The binder covered a patch of the copper chaperone PCu(A)C, from a Gammaproteobacteria bacterium, where methionine-bearing strands meet several loops. It was an 89-residue helical minibinder that faced this surface with helices 1, 3 and 4. All the complexes here were modeled, so every binding outcome is a prediction rather than a measurement.

Target sequence: MKSFLLSLLLCSWSLLACADPAIQVENAWVREAPPGAQMMAAYMTLKNTGSSDVTLENITSPTFRMVMLHKSVIVDGVARMSHQDSLPIPAGTSVALEPGSYHLMMPAPEQRLHSGDLVEFNLQFADGGTVRVQAIVRKKP

Starting binder: MKVKKIVEKQFKEFLKKYGNVDKKIIEEFKKYYVKYLFKGRKDEDFEKITKLGKKLVKLNPEIQKQINLFYAIIYDYPDEIDEEEEKEQ

Predicted starting complex, target first:
Amino acid sequence: MKSFLLSLLLCSWSLLACADPAIQVENAWVREAPPGAQMMAAYMTLKNTGSSDVTLENITSPTFRMVMLHKSVIVDGVARMSHQDSLPIPAGTSVALEPGSYHLMMPAPEQRLHSGDLVEFNLQFADGGTVRVQAIVRKKP
Amino acid sequence: MKVKKIVEKQFKEFLKKYGNVDKKIIEEFKKYYVKYLFKGRKDEDFEKITKLGKKLVKLNPEIQKQINLFYAIIYDYPDEIDEEEEKEQ
């Protein structure tokens, strides 16, 4: 009897480990690009309201062929941009994806996006959790 | 001031590394890029940037990283103007 209850608790723990992380997404948007743009950018703020650190590992969207996490920096007066394999979000903190810092970069889709269009992003975390994000296309923040 | 200096240094590095690919196309890309960024962000100038960027990438696919960086600069400074406009009284 006790062994069965312990096994059920362990299985329940495993299922909870696959639950969505306590991430609130604020102000998610995709910058509307001029006609013919090859690349687009997206932004959002990720707020970890939980008690555990989480790490964002991958981002997908049905709208874009791929989604890349980048960080912009200025080094000796020259802009640099580097791919980020992951983004740690410590418990109780927020990380902003914003112009001049972390951002998403995507090849523009074949069908052009316009202000007011909705784009879905799926955030995938190291613990296996996922968060679905609705972003709006607009010209400026 | 910051954006104009960043763009100037950015093109200096670009020409140094990839000027042998096609200096004429890079100079034309710079012309429309600077015009777009500092002269009203007109769609027709952006279309020139895009066409010239595609030409450069066809000549050397490694240039794609530089083209993406030029897009990122545009997006990072969407409405900023040089330092002289920061001093309005």

Each round applied swaps to the current lead, initially the starting binder, and they were kept only if predicted binding improved.

## Round 1: F46Y+Y71M

Binder F46, on helix 3, rested against target P34 and A37. Y71, on helix 4, lay against target Q38 and M39 and hydrogen-bonded to the Q38 backbone. With both swapped, the predicted hold was much looser. Y46 kept its contacts, but M71 made no lasting ones. Losing the ring and hydroxyl at 71 plausibly hurt, though F46Y may have contributed.

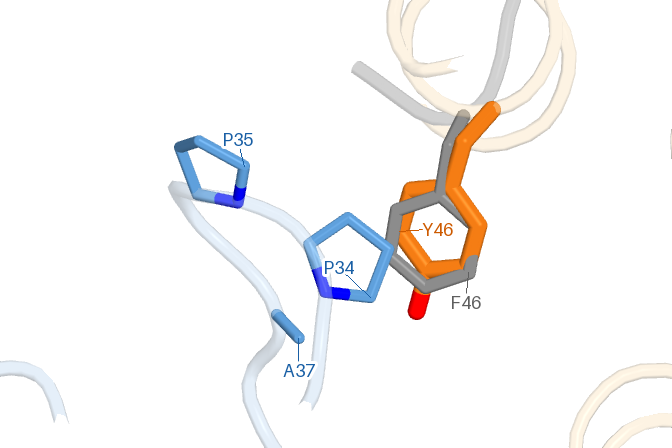
F46Y beside target P34, P35 and A37, with the old side chain gray, the new one orange and target residues blue. These views use one predicted model apiece and draw its polar contacts as dashes; the description keeps to bonds found in a majority of the models.

## Round 2: E47D+I67V

Binder E47 grazed target P35, and binder I67 grazed target Q38. The predicted effect of shortening both was neither stronger nor weaker binding. Both fell out of steady contact, suggesting those fringe touches mattered little. The lead stayed.

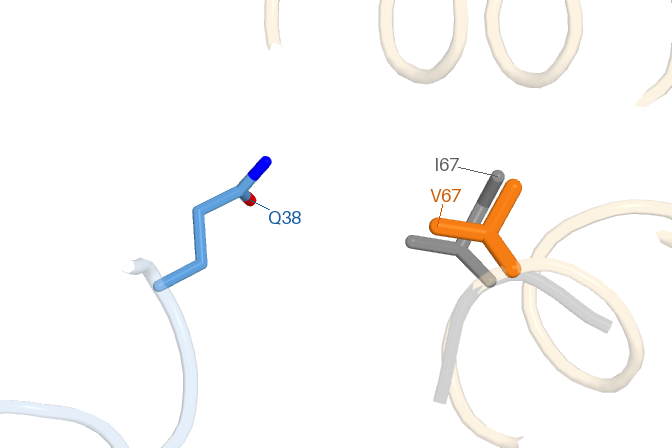
I67V near target Q38.

## Round 3: I6E+F46Y

Binder I6, on helix 1, leaned on target I74, while F46 met the target's P34 loop. Predicted binding deteriorated sharply against the current lead. No reliable pose emerged, so there were no contacts to interpret. A charge beside isoleucine could be costly, but the swaps were not separated.

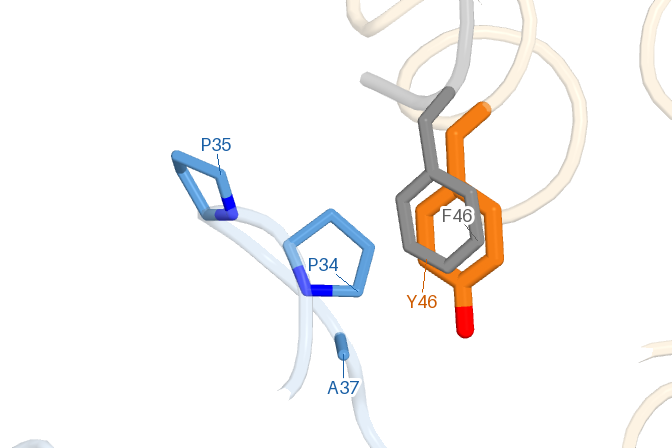
F46Y with target P34, P35 and A37.

## Round 4: E13D+Y75M

Binder E13, on helix 1, formed a salt bridge with target R80. Y75, on helix 4, nestled against target R31, M40 and A41, hydrogen-bonding to R31 through its own backbone and also to the M39 backbone. These swaps were predicted to be detrimental. D13 retained the bridge and M75 most contacts, but the M39 bond vanished, perhaps for want of the tyrosine hydroxyl.

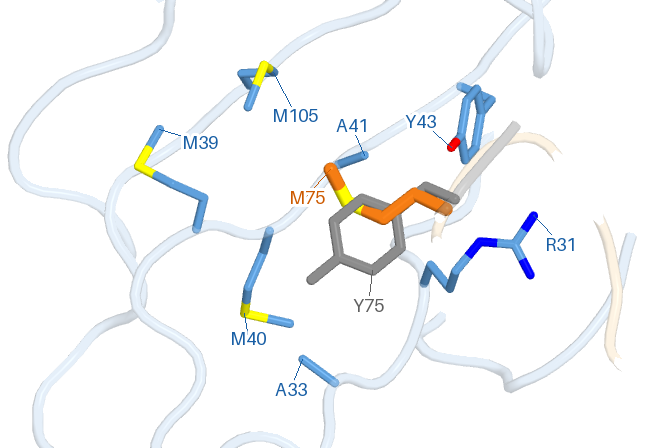
Y75M among target R31, M39, M40 and A41.

## Round 5: I73Q+Y75V

Binder I73, on helix 4, touched target A79, and Y75 spanned target R31 and M39 through A41. What followed in the model was a severe impairment. The pose shifted: Q73 bonded to the target's A79 backbone, V75 kept only A41 among its former partners, and the salt bridge to target R80 broke. Valine was probably too small to replace the ring.

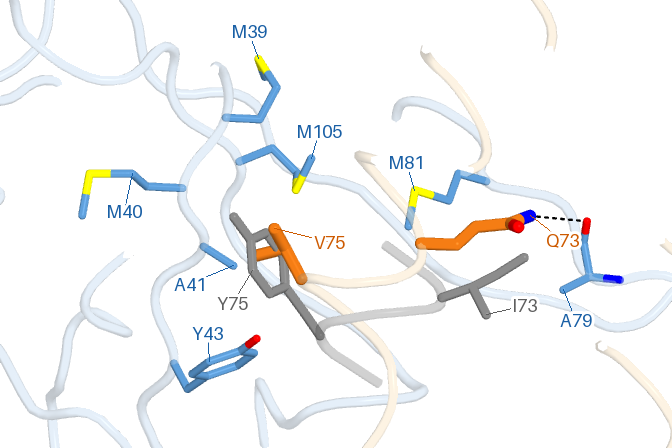
Y75V and I73Q with target M39, A41, A79 and M81.

## Round 6: F46N+D76N

Binder F46 covered target P34 and A37. Binder D76, on helix 4, hydrogen-bonded to target S72 and the G100 backbone. The modeled association seemed to deteriorate. N46 gained a bond to the target's P35 backbone but left A37, while N76 traded the G100 bond for one to target Y43. The new bonds apparently did not make up for the lost ring or charge.

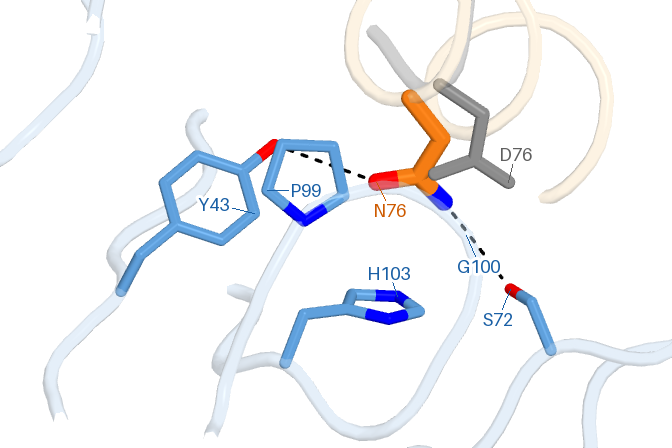
D76N near target Y43, S72 and G100.

## Round 7: Q10E+Q64N

Binder Q10, on helix 1, sat against target A79 and hydrogen-bonded to its backbone. Q64, on helix 4, brushed target Q38. The predicted grip became far looser, with no trustworthy pose. One possible reason is that glutamate, unlike an amide, cannot donate a hydrogen bond to a backbone carbonyl.

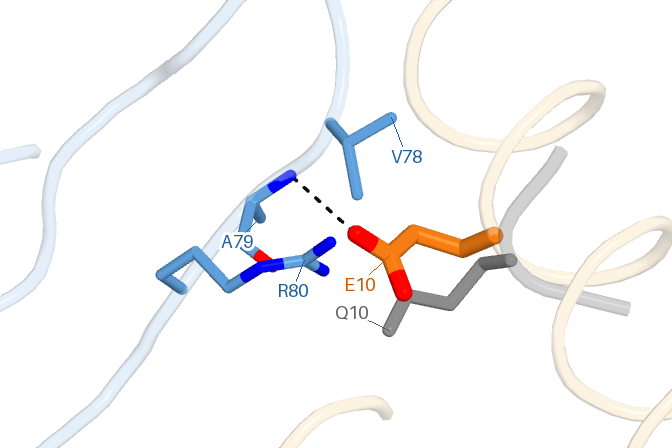
Q10E beside target V78, A79 and R80.

## Round 8: I6V+Q10N

Binder I6 contacted target I74, and Q10, a helical turn away, bonded to the target's A79 backbone. The expected effect was stronger binding, and this became the current lead. V6 touched target I74 and A79, while N10 preserved the backbone bond and added target V78. Shorter side chains with the same chemistry may have seated helix 1 more snugly, though neither swap was tested alone.

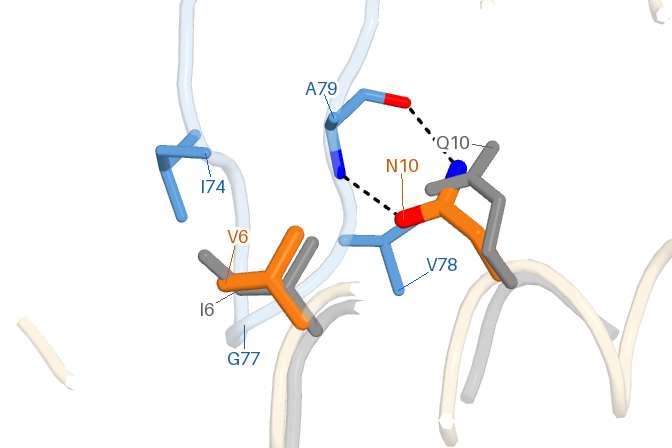
Q10N and I6V against target I74, V78 and A79.

## Round 9: T50L+D76I

Binder T50, on helix 3, skimmed target G36 through Q38, and binder D76 bonded to target S72 beside P99 and G100. Computed binding fell far below the current lead's. L50 met target G36, and I76 met target M81, P99 and H103, but the S72 bond was gone. Nonpolar contact seemed a poor substitute for it.

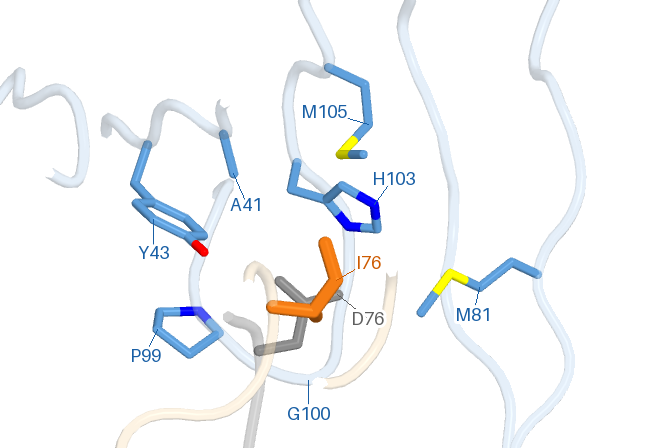
D76I among target M81, P99 and H103.

## Round 10: I67V+A72E

On helix 4, binder I67 scarcely reached target Q38, and A72 rested on target M81. The pair was predicted to be neutral and was not kept. V67 remained marginal, while E72 hydrogen-bonded to target H70 and H103 and touched M81 and M105. The cost of stripping water from a carboxylate may have canceled those gains.

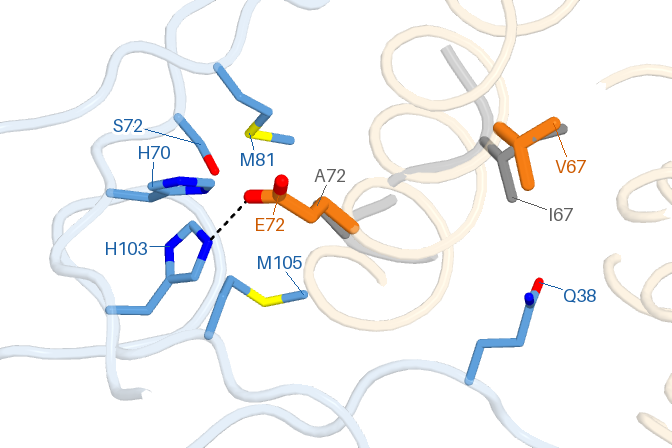
A72E and I67V with target Q38, H70, M81 and H103.

## Round 11: K9H+K54E

Binder K9, on helix 1, ran along target G77 and V78 to bond with the target's D76 backbone. K54, on helix 3, touched target Q38. The computed result was impaired binding. H9 reached only target G77, bonding to its backbone. E54 bonded to target Q38, while binder Y71 lost its bond to that residue's backbone. Either shorter reach or this disturbance could be responsible.

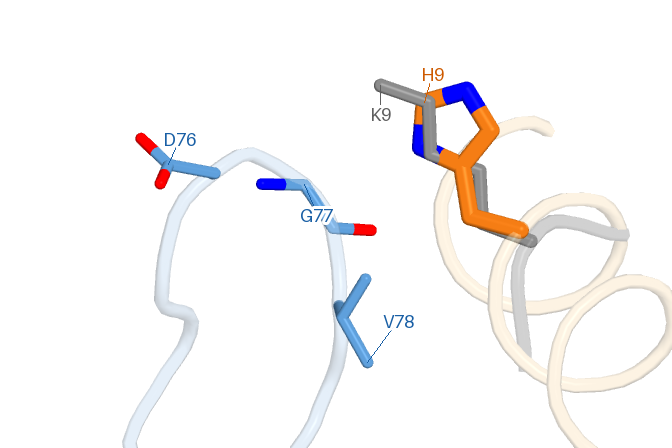
K9H beside target D76, G77 and V78.

## Round 12: F46Y+L69S

Binder F46 lay on target P34 and A37, and L69, on helix 4, on target A79 and R80. In the model, association appeared to deteriorate badly. S69 offered just a bond to the A79 backbone. Y46 held its contacts, but binder Y71 lost much of its footing on the same target loop. F46Y had now appeared repeatedly in large predicted losses, making its hydroxyl suspect without proving it.

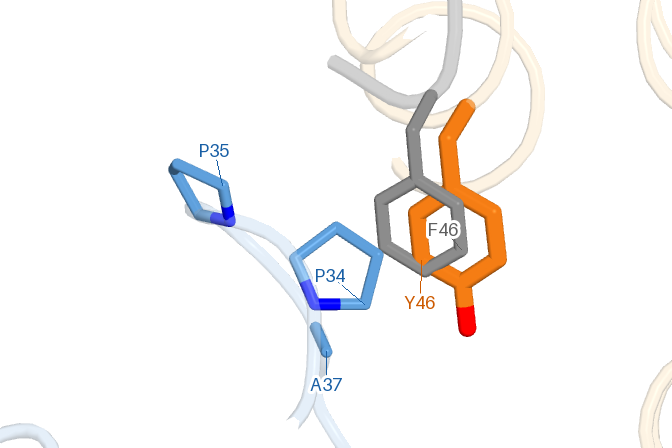
F46Y next to target P34, P35 and A37.

## Round 13: K54Y+D76K

Binder K54 leaned on target Q38, and binder D76 bonded to target S72. The modeled hold loosened greatly. Y54 hardly reached Q38, and K76 touched only target G100. Lysine was probably too long, and oppositely charged, to stand in for aspartate.

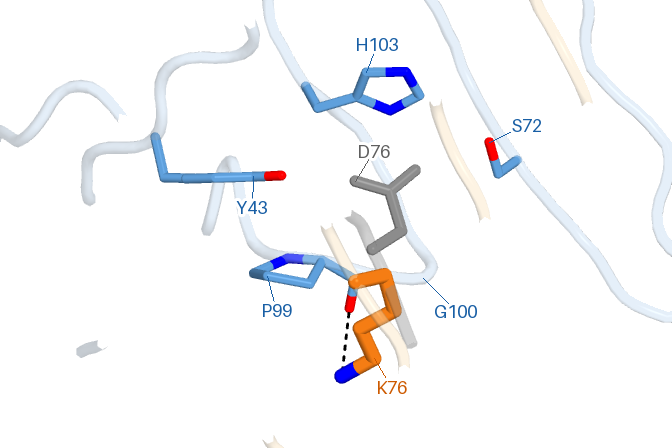
D76K near target S72, P99 and G100.

## Round 14: V6L+D43W

Binder V6 fitted against target I74 and A79, and D43, on helix 3, touched target P35. The predicted effect was weaker binding. L6 added target V78, and W43 added target P34 and R112, but binder K9 lost its backbone bond and, like E13, left target V78. The extra bulk may have displaced helix 1.

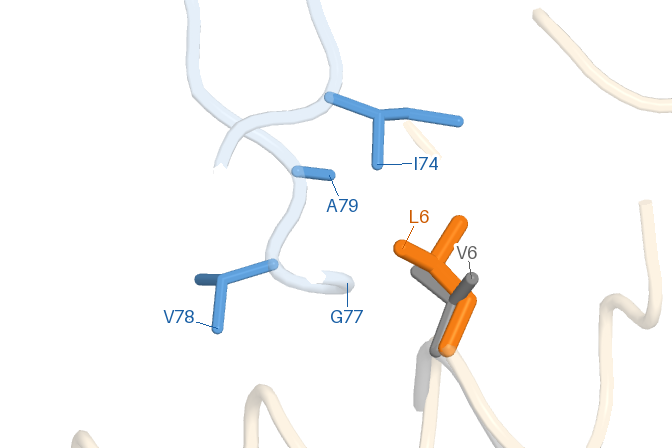
V6L against target I74, V78 and A79.

## Round 15: D76Y+D79E

Binder D76 bonded to target S72, while binder D79, further along the chain, grazed target P141. Predicted binding dropped steeply relative to the current lead. Y76 lay against target A41, M81, H103 and M105 without the S72 bond, and E79 stayed peripheral. The pose moved and binder N10 lost target A79, suggesting the ring fitted only at helix 1's expense.

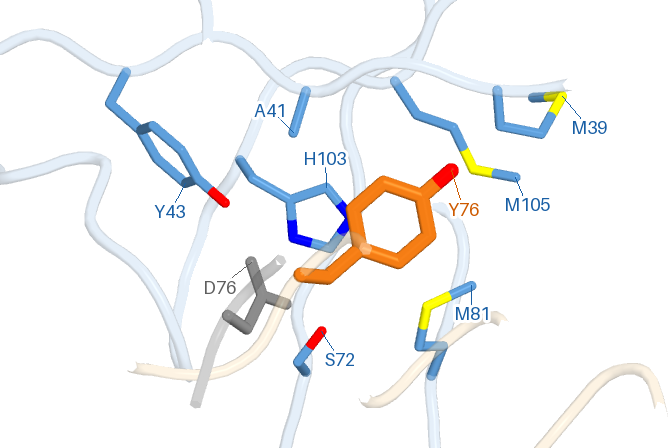
D76Y among target A41, M81, H103 and M105.

## Round 16: E13F+N68V

Binder E13 touched target V78 and paired with R80. N68, on helix 4, lightly brushed target M39, M81 and M105. These swaps were predicted to be highly detrimental. V68 settled on target M81, but F13 found no stable partner and binder V6 lost target I74 and A79. Removing the salt bridge may have unmoored helix 1.

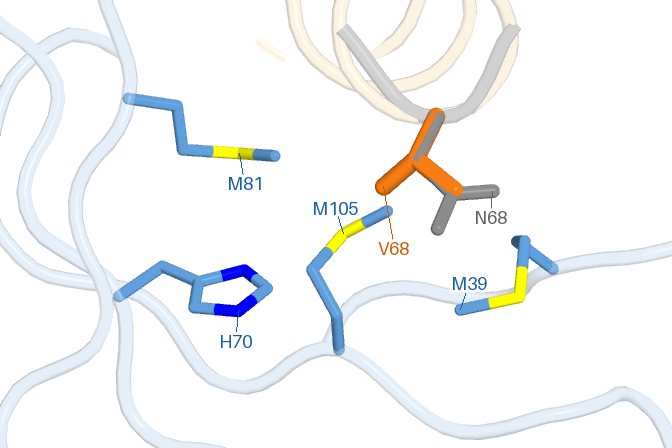
N68V near target M39, M81 and M105.

## Round 17: Y36E+L69M

Binder Y36, on helix 2, just reached target P34, and L69 rested on target A79 and R80. A large impairment followed in the prediction. E36 lost contact, and M69 exchanged target R80 for M81. These modest changes do not explain so big a drop.

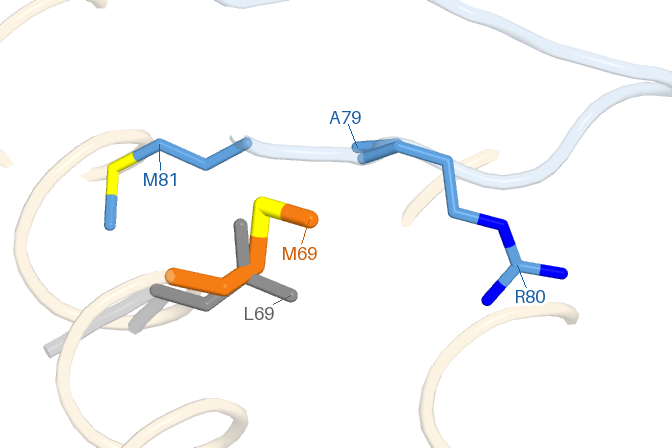
L69M beside target A79, R80 and M81.

## Round 18: V3I+P78E

Neither binder V3, on helix 1, nor P78, on helix 4, had a steady target contact in the current lead. The modeled association seemed to improve, and both swaps were kept. I3 only grazed target I74, whereas E78 lay against target R31 and formed a salt bridge. That charge pairing is the likelier explanation, though it was not isolated.

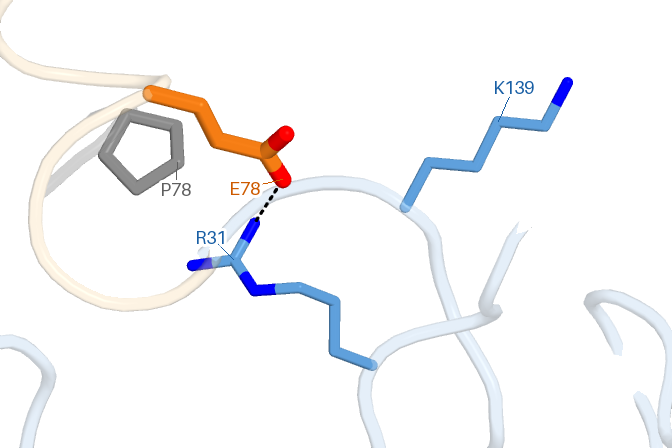
P78E near target R31 and K139.

## The resulting binder

The best design carried V3I+I6V+Q10N+P78E. It was predicted to bind far better than the start, with a confidently modeled interface.

Final binder: MKIKKVVEKNFKEFLKKYGNVDKKIIEEFKKYYVKYLFKGRKDEDFEKITKLGKKLVKLNPEIQKQINLFYAIIYDYEDEIDEEEEKEQ

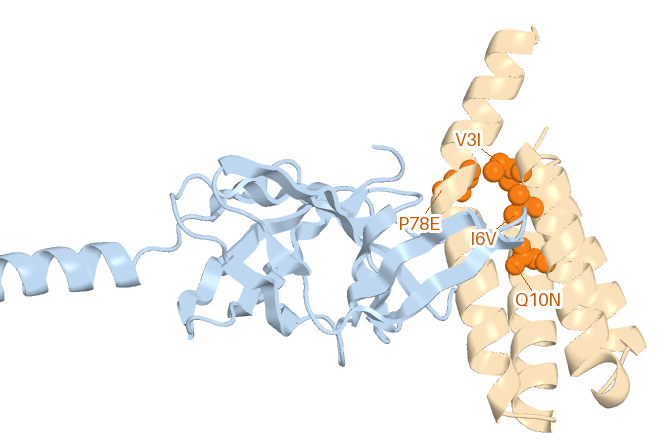
The whole final complex, with the target pale blue, the binder pale orange and side chains differing from the start as orange spheres.

## What this target wants

Since the swaps came in pairs, preferences at single positions remain inferences. Along target I74 through R80, the predictions favored a compact hydrophobe at binder position 6, a short amide at 10, a long lysine at 9 and an acid at 13. Binder L69 and I73 supplied nonpolar cover for target A79.

Across target P34 through A41, they favored keeping binder F46, Y71 and Y75, with the tyrosines combining ring contact and hydrogen bonds to the target backbone. Binder position 76 did best as aspartate facing target S72. Acids also suited the basic patch nearby: in the final model, binder E78 and D79 paired with target R31, and binder D79 and D82 with target K140.

The predictions argued against charge at binder positions 6 and 10, tyrosine at 46, and replacing Y71, Y75, L69 or D76. Extra contacts from bulky side chains offered no predicted advantage where existing hydrogen bonds were lost.